Q: The target is the bacterial cell division protein ZapA: MKHISYSFSDSDIEVILFTLTVFPSLELEETEAQAAINLQCCRSAGEKLIKRRTDIAPNEFRVIYASLHAAQLINQGELETDTETKKKCTGYLFTINKLVSIFDKQMS

The starting minibinder is: NKKRKKLSKADQKEIEKLEKELDILLAIFFSMKKSDPEHPIVRKKIQAAFPRHFELLKKTIKSN

Modelled complex:
């Protein structure tokens, strides 16, 4: 299992938490079982990030990465969402792109 | 107050209620058949709780 070596700032965590609240509404999963696992991981990853825990599980990292990537696709116009969500994603554009790049390098 | 702050009494009750509700809803969701008409409703209830749950958790960590 790969471990993310980057230390998240407070602003990084705020952006990640937002994307975790958005990701389930996009309904991108192919199976309901994966949707249930992802909902649980959104909850547990969000809690661990807020508490600055160092024991984020592999599934939780994958959901963080997927959530950030989905937000990046919203910014690019490749995923549809409501206007208010898109405005918030655009306000976080730099941080979303930075974090996706970090995950791309460390999850490859 | 630069140390971890305890939740107010009302906030403490609310976070405990949300955590219990999320535990119950997730257990129900994992056990539901896809054909159950409540399936998308339970999903939305779980998702809708996340913003407030995260907001309350942040209050436990916030420093002055």
């Amino acid at each position: 299992m790969k471990h993310i070596s980057y230390s998240f700032s407070d602003s990084d965590i705020e952006v990640i938490l937002f994307t975790l609240t958005v990701f389930p509404s996009l309904e991108l999963e192919e199976t309901e079982a994966q949707a249930a696992i992802n909902l649980q991981c959104c909850r547990s990853a969000g809690e661990k990030l807020i508490k600055r825990r160092t024991d984020i599980a592999p599934n939780e990292f994958r959901v963080i990465y997927a959530s950030l990537h989905a937000a990046q696709l919203i910014n690019q116009g490749e995923l549809e969402t409501d206007t208010e969500t898109k405005k918030k994603c655009t306000g976080y554009l730099f941080t979303i792109n930075k974090l996706v790049s970090i995950f791309d390098k460390q999850m490859s | 107050n630069k140390k971890r702050k305890k939740l107010s009494k009302a906030d403490q009750k609310e976070i405990e209620k949300l955590e219990k509700e999320l535990d119950i809803l997730l257990a129900i969701f994992f056990s539901m058949k896809k054909s159950d008409p409540e399936h998308p409703i339970v999903r939305k209830k779980i998702q809708a709780a996340f913003p407030r749950h995260f907001e309350l958790l942040k209050k436990t960590i916030k420093s002055n």

Where do they meet?

A: Two binder helices lie against a mostly helical surface of ZapA, spanning roughly its Leu17 to Lys51. All structures and outcomes here are computed, not measured.

Q: Does predicted binding rise after the binder mutation Arg43His?

A: No, it falls sharply, with no reliable pose. The binder's arginine hydrogen-bonds to the backbone of ZapA's Pro24 and forms a salt bridge with its Glu29. Histidine, shorter and mostly neutral, probably cannot do both.

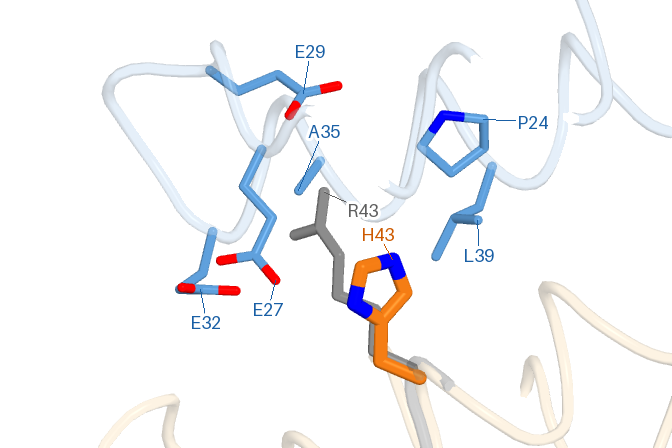
Arg43His overlaid on the earlier pose near ZapA's Pro24, Glu27 and Glu29, with the old side chain gray, the new orange and target residues blue. Only one of the repeated predictions is pictured each time, with dashes for its possible hydrogen bonds; the text counts only contacts that most of the models share.

Q: How would modelled binding shift with Arg43Lys + Phe54Met?

A: It would likely weaken greatly, leaving the pose uncertain. Lysine keeps the charge but not arginine's hydrogen-bonding geometry, while methionine replaces a ring nestled against ZapA's Leu17, Thr21, Gly46 and Ile50. Either could be responsible.

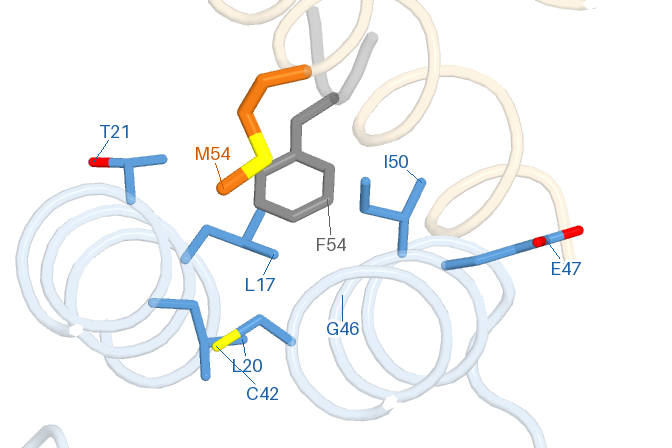
Phe54Met overlaid on the earlier pose near ZapA's Leu17, Thr21, Gly46 and Ile50.

Q: Is Leu22Tyr deleterious?

A: Yes, severely, by prediction. The leucine, on the first helix, rests against ZapA's Arg43. A bulky ring may not fit there, though no dependable pose confirms this.

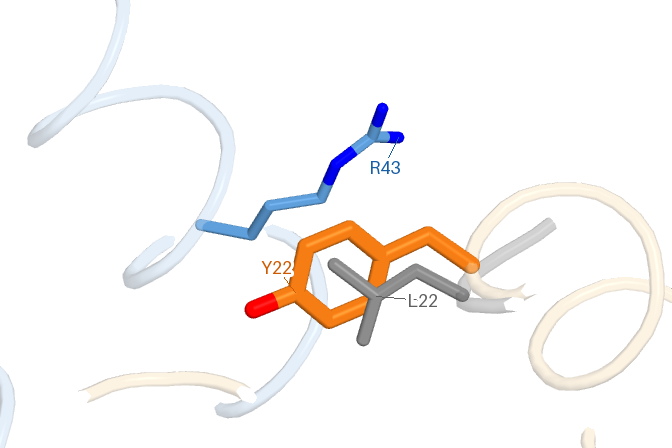
Leu22Tyr beside ZapA's Arg43.

Q: Would Leu26Val be expected to raise or lower binding?

A: Most likely lower it greatly, and the placement becomes doubtful. Leucine reaches ZapA's Leu39 and Gln40; valine is shorter and less suited to a helix, so it may leave a gap.

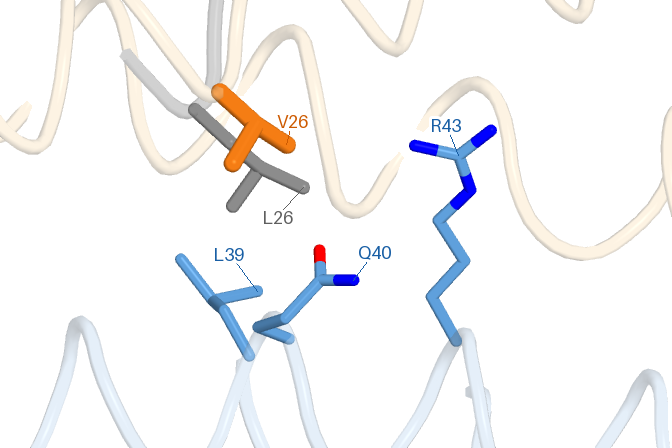
Leu26Val beside ZapA's Leu39 and Gln40.

Q: Does computed binding rise after Phe30Leu + Arg43Phe + Ile61Asn?

A: No, it collapses, with no settled pose. The binder loses a ring against ZapA's Ala36, Ile37 and Gln40, its arginine's polar bonds, and a hydrophobic partner for ZapA's Ile50 and Lys51. The effects cannot be separated.

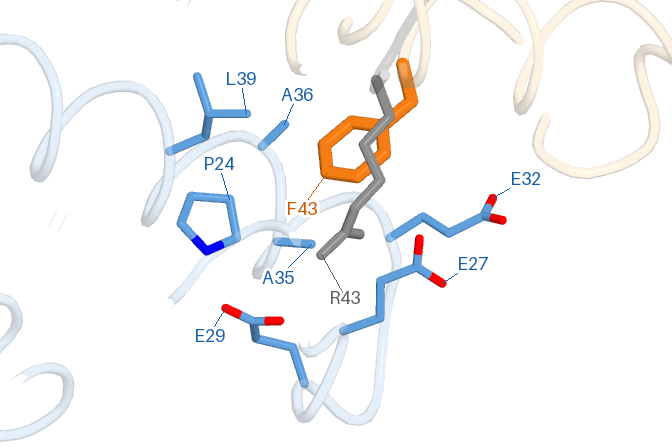
Arg43Phe near ZapA's Pro24, Glu27 and Glu29.

Q: How would predicted binding shift with Phe30Tyr?

A: Probably very little. Tyrosine stays against ZapA's Ala36 and Ile37, trading contact with its Gln40 for a hydrogen bond to the Ala36 backbone.

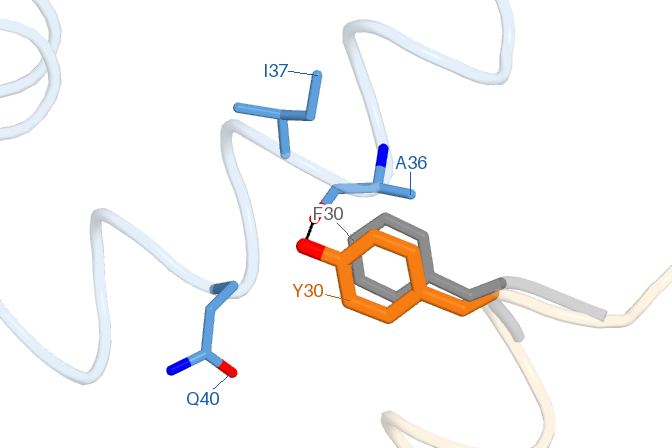
Phe30Tyr beside ZapA's Ala36, Ile37 and Gln40.

Q: Is Glu19Gln + Phe30Asn deleterious?

A: No, it is predicted to be neutral. Gln19 gives up a backbone hydrogen bond with ZapA's Arg43, and Asn30 only grazes ZapA's Ala36. Possibly in compensation, repulsion from the target's Glu47 disappears, the binder's His53 hydrogen-bonds to that glutamate, and its Phe50 reaches ZapA's Thr21 and Pro24.

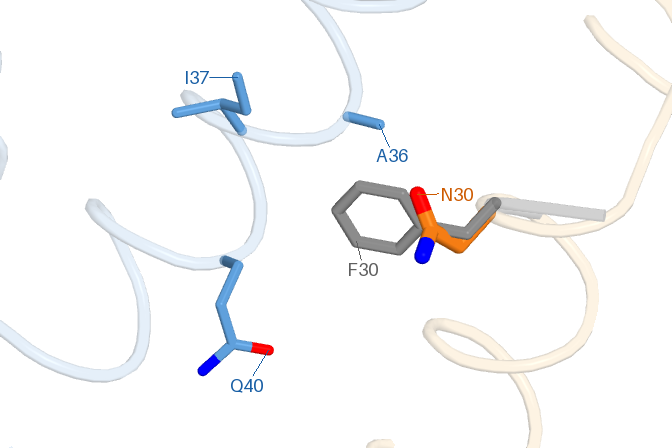
Phe30Asn near ZapA's Ala36, Ile37 and Gln40.

Q: Would Glu19Gln + Asp23Asn + Leu26Phe be predicted to raise or lower binding?

A: Most likely lower it greatly, with no trustworthy pose. Gln19 is tolerated in the previous variant, so suspicion falls on losing Asp23's salt bridge with ZapA's Arg43, or on crowding the target's Leu39 and Gln40 with a ring.

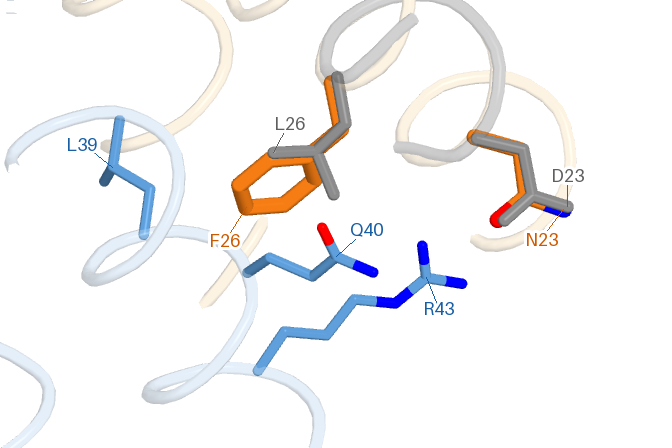
Leu26Phe and Asp23Asn overlaid on the earlier pose near ZapA's Leu39, Gln40 and Arg43.

Q: Does modelled binding rise after Leu22Tyr + Ile61Ala?

A: No, it is predicted to fall steeply, without a clear pose. Alanine would offer ZapA's Ile50 and Lys51 less surface, but Leu22Tyr is already damaging alone, so the cost of Ile61Ala is unknown.

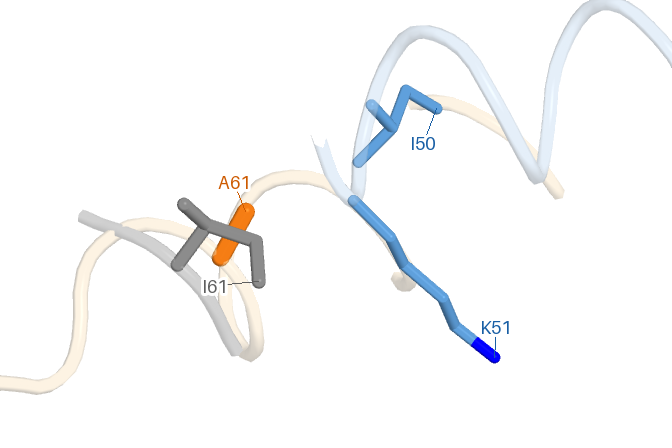
Ile61Ala beside ZapA's Ile50 and Lys51.

Q: How would computed binding shift with Phe50Trp?

A: It would likely weaken, and the pose is unresolved. This second-helix phenylalanine fits against ZapA's Leu39, Cys42 and Arg43, where tryptophan may be too large.

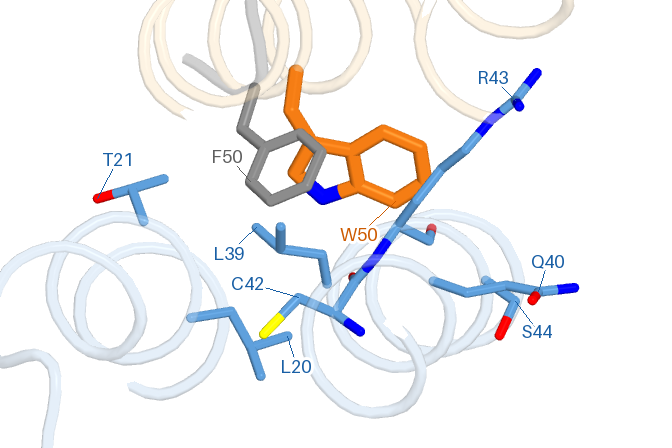
Phe50Trp overlaid on the earlier pose near ZapA's Leu39, Cys42 and Arg43.

Q: Is Phe29Val + His53Glu deleterious?

A: Yes, strongly, in the prediction, and no firm pose emerges. Valine would cover less of ZapA's Ala36 and Leu39. His53 only brushes the target's Arg43, and glutamate there might be repelled by ZapA's Glu47. Neither effect is isolated.

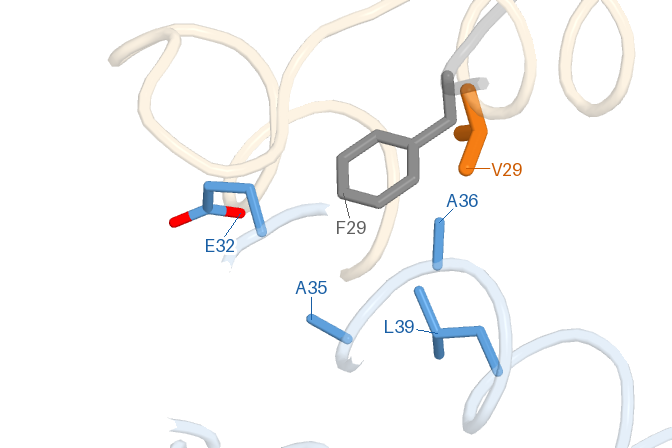
Phe29Val overlaid on the earlier pose near ZapA's Ala36 and Leu39.

Q: Would Arg4Gln + Phe30Trp be expected to raise or lower binding?

A: Raise it, most likely, so this variant replaces the starting design as the current lead. Position 4 has no steady contact before or after, while Trp30 covers ZapA's Ala36 and Ile37. The binder's Phe29 gains ZapA's Ala35, its Lys34 gains a backbone hydrogen bond with ZapA's Glu32, and its Glu19 escapes repulsion from ZapA's Glu47. The larger ring may adjust the fit, though neither mutation is tested alone.

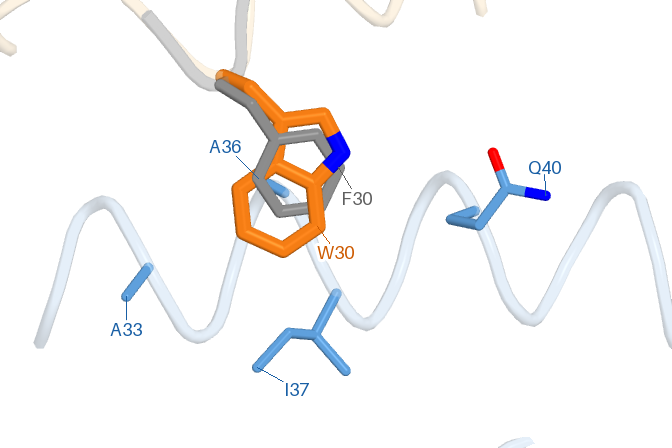
Phe30Trp beside ZapA's Ala36 and Ile37.

Q: Does predicted binding rise after His39Phe?

A: Yes, it rises, making this the current lead. Histidine now hardly reaches ZapA's Glu32, whereas phenylalanine lies against it, presumably along its nonpolar stem. The binder's Arg43 also gains a salt bridge with ZapA's Glu27.

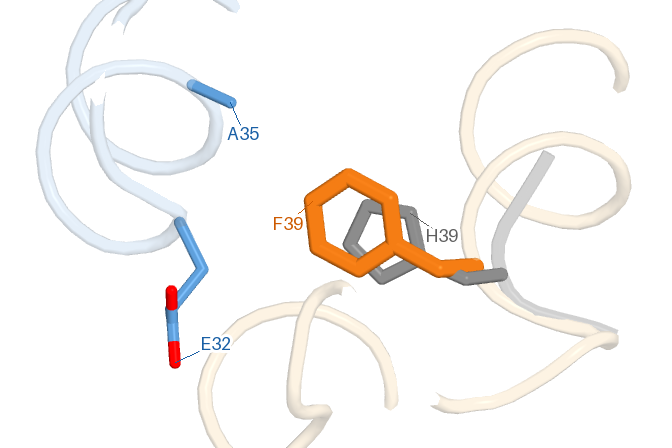
His39Phe near ZapA's Glu32 and Ala35.

Q: How would modelled binding shift with Phe39Leu + Lys58Glu?

A: It would likely weaken greatly, with no credible pose. The newly added ring is lost. Lys58, which touches ZapA's Ile50 and pairs with its Glu14, reverses charge, plausibly turning attraction into repulsion.

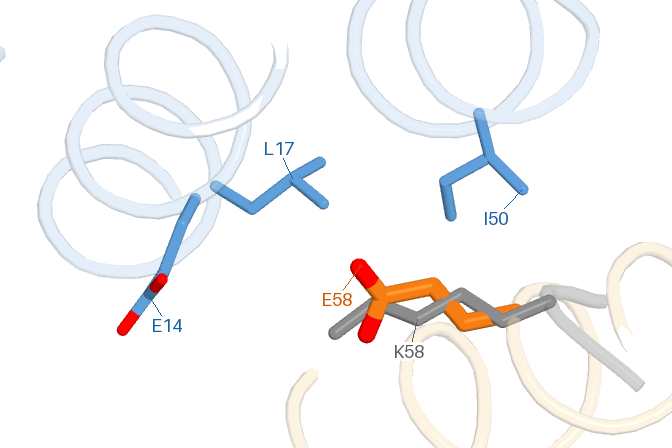
Lys58Glu near ZapA's Glu14 and Ile50.

Q: Is Arg43Asn + Phe50Met + Ile61Val deleterious?

A: Yes, predicted binding drops heavily. Asn43 loses the salt bridge with ZapA's Glu27, and Met50 keeps the target's Cys42 and Arg43 but loses its Thr21 and Leu39. Hydrogen bonds from the binder's Glu19 and Gln47 also vanish. Val61 still touches ZapA's Lys51 and adds its Ile50, so it seems the least likely cause.

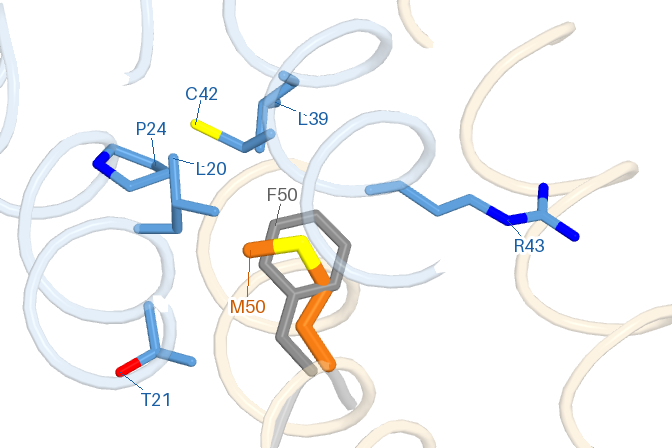
Phe50Met near ZapA's Thr21, Leu39, Cys42 and Arg43.

Q: Would Leu22Gln be predicted to raise or lower binding?

A: Neither, most likely, so the current lead stands. Glutamine rests against ZapA's Arg43 as leucine does, while contacts elsewhere come and go. Given the tyrosine result, size seems to matter more here than polarity.

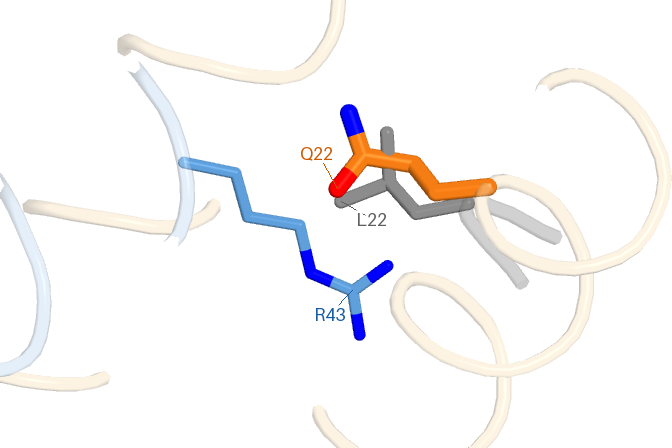
Leu22Gln beside ZapA's Arg43.

Q: Does computed binding rise after Gln47Lys?

A: No, it falls sharply. Lysine still touches ZapA's Pro24 and Ser25 but loses glutamine's hydrogen bond to the target's Thr21 backbone. That loss, perhaps with a poorly accommodated charge, may explain the drop.

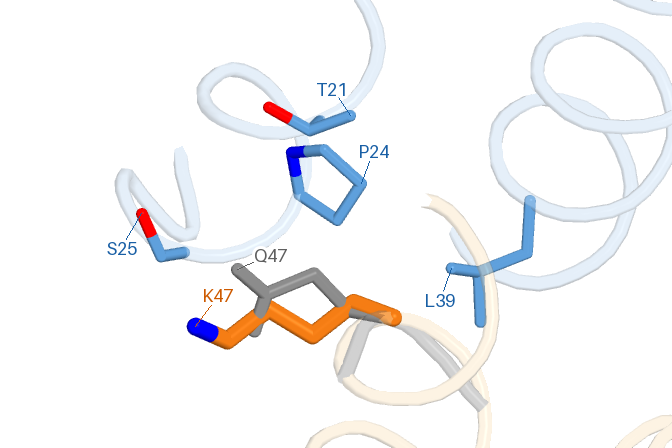
Gln47Lys beside ZapA's Thr21, Pro24 and Ser25.

Q: How would predicted binding shift with Glu19Asp + Asp23Ser + Phe54Ile?

A: It would likely weaken greatly, leaving no convincing pose. Both binder acids that engage ZapA's Arg43 change, one shortened and one neutralized, and the ring against ZapA's Leu17, Thr21, Gly46 and Ile50 is lost. Any of these could matter.

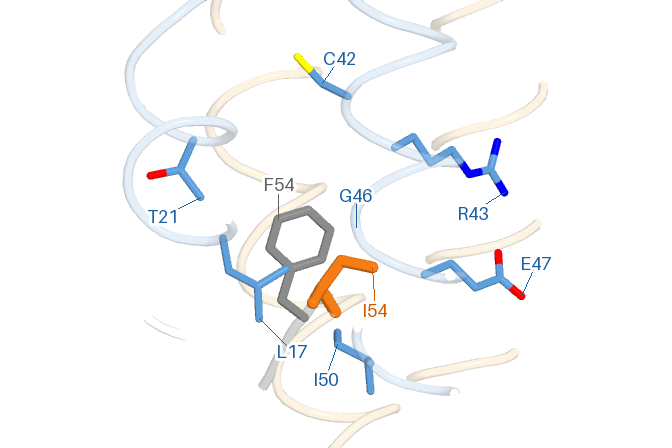
Phe54Ile overlaid on the earlier pose near ZapA's Leu17, Thr21, Gly46 and Ile50.

Q: Is Leu22Gln + Phe29Lys + His53Phe deleterious?

A: No, it is predicted to be advantageous and becomes the current lead. The pose shifts. Lys29 leaves phenylalanine's place on ZapA's Ala35, Ala36 and Leu39 to form a salt bridge with its Glu27 and a hydrogen bond to its Pro24 backbone. The binder's Leu26 takes over those alanines, while its Trp30 leaves ZapA's Ala36 and Ile37. Gln22 touches the target's Leu39 and hydrogen-bonds to its Arg43, and Phe53 lies against that arginine, which histidine only skims. Leu22Gln alone is neutral, so the gain presumably needs at least one of the other mutations.

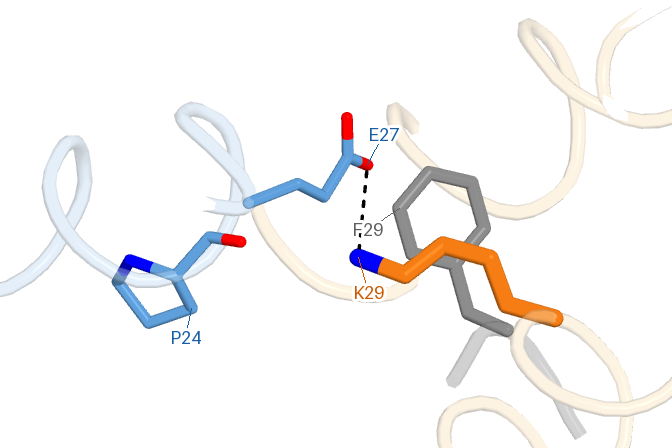
Phe29Lys near ZapA's Pro24 and Glu27, with the old binder overlaid on the new pose.

Q: Which design is best overall?

A: That last variant, with a confidently modelled interface and far better predicted binding than the start. It carries Arg4Gln + Leu22Gln + Phe29Lys + Phe30Trp + His39Phe + His53Phe: NKKQKKLSKADQKEIEKLEKEQDILLAIKWSMKKSDPEFPIVRKKIQAAFPRFFELLKKTIKSN

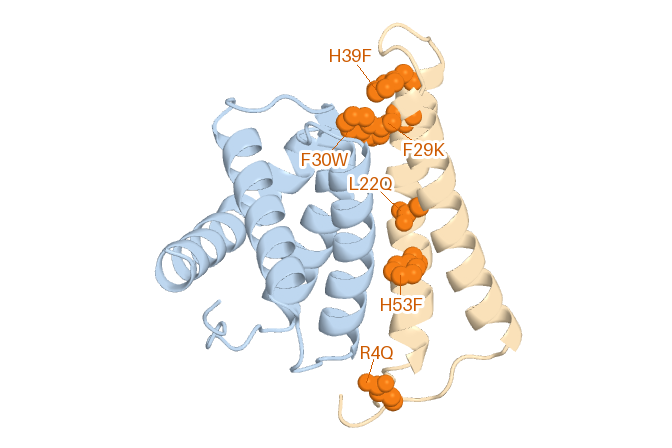
The final complex, with ZapA pale blue, the binder pale orange and side chains that differ from the start as orange spheres.

Q: What does ZapA want from a binder?

A: The predictions favor a hydrophobic core of the binder's Leu26, Phe50 and Phe54, covering ZapA from around Leu39 to Leu17 and Ile50, extended by the binder's Leu57 and Ile61. They also favor aromatic binder residues at 30 and 39, beside the target's loop from Glu27 to Thr31, with the binder's Arg43 and Lys29 pairing with that loop's Glu27. ZapA's own Arg43 is best surrounded by the binder's Glu19, Gln22, Asp23 and Phe53.

They disfavor histidine at binder position 43, tyrosine at 22, valine at 26, tryptophan at 50 and lysine at 47. Replacing the binder's Asp23 or Phe54, or reversing the charge of its Lys58, also looks risky, though those mutations appear only in combinations.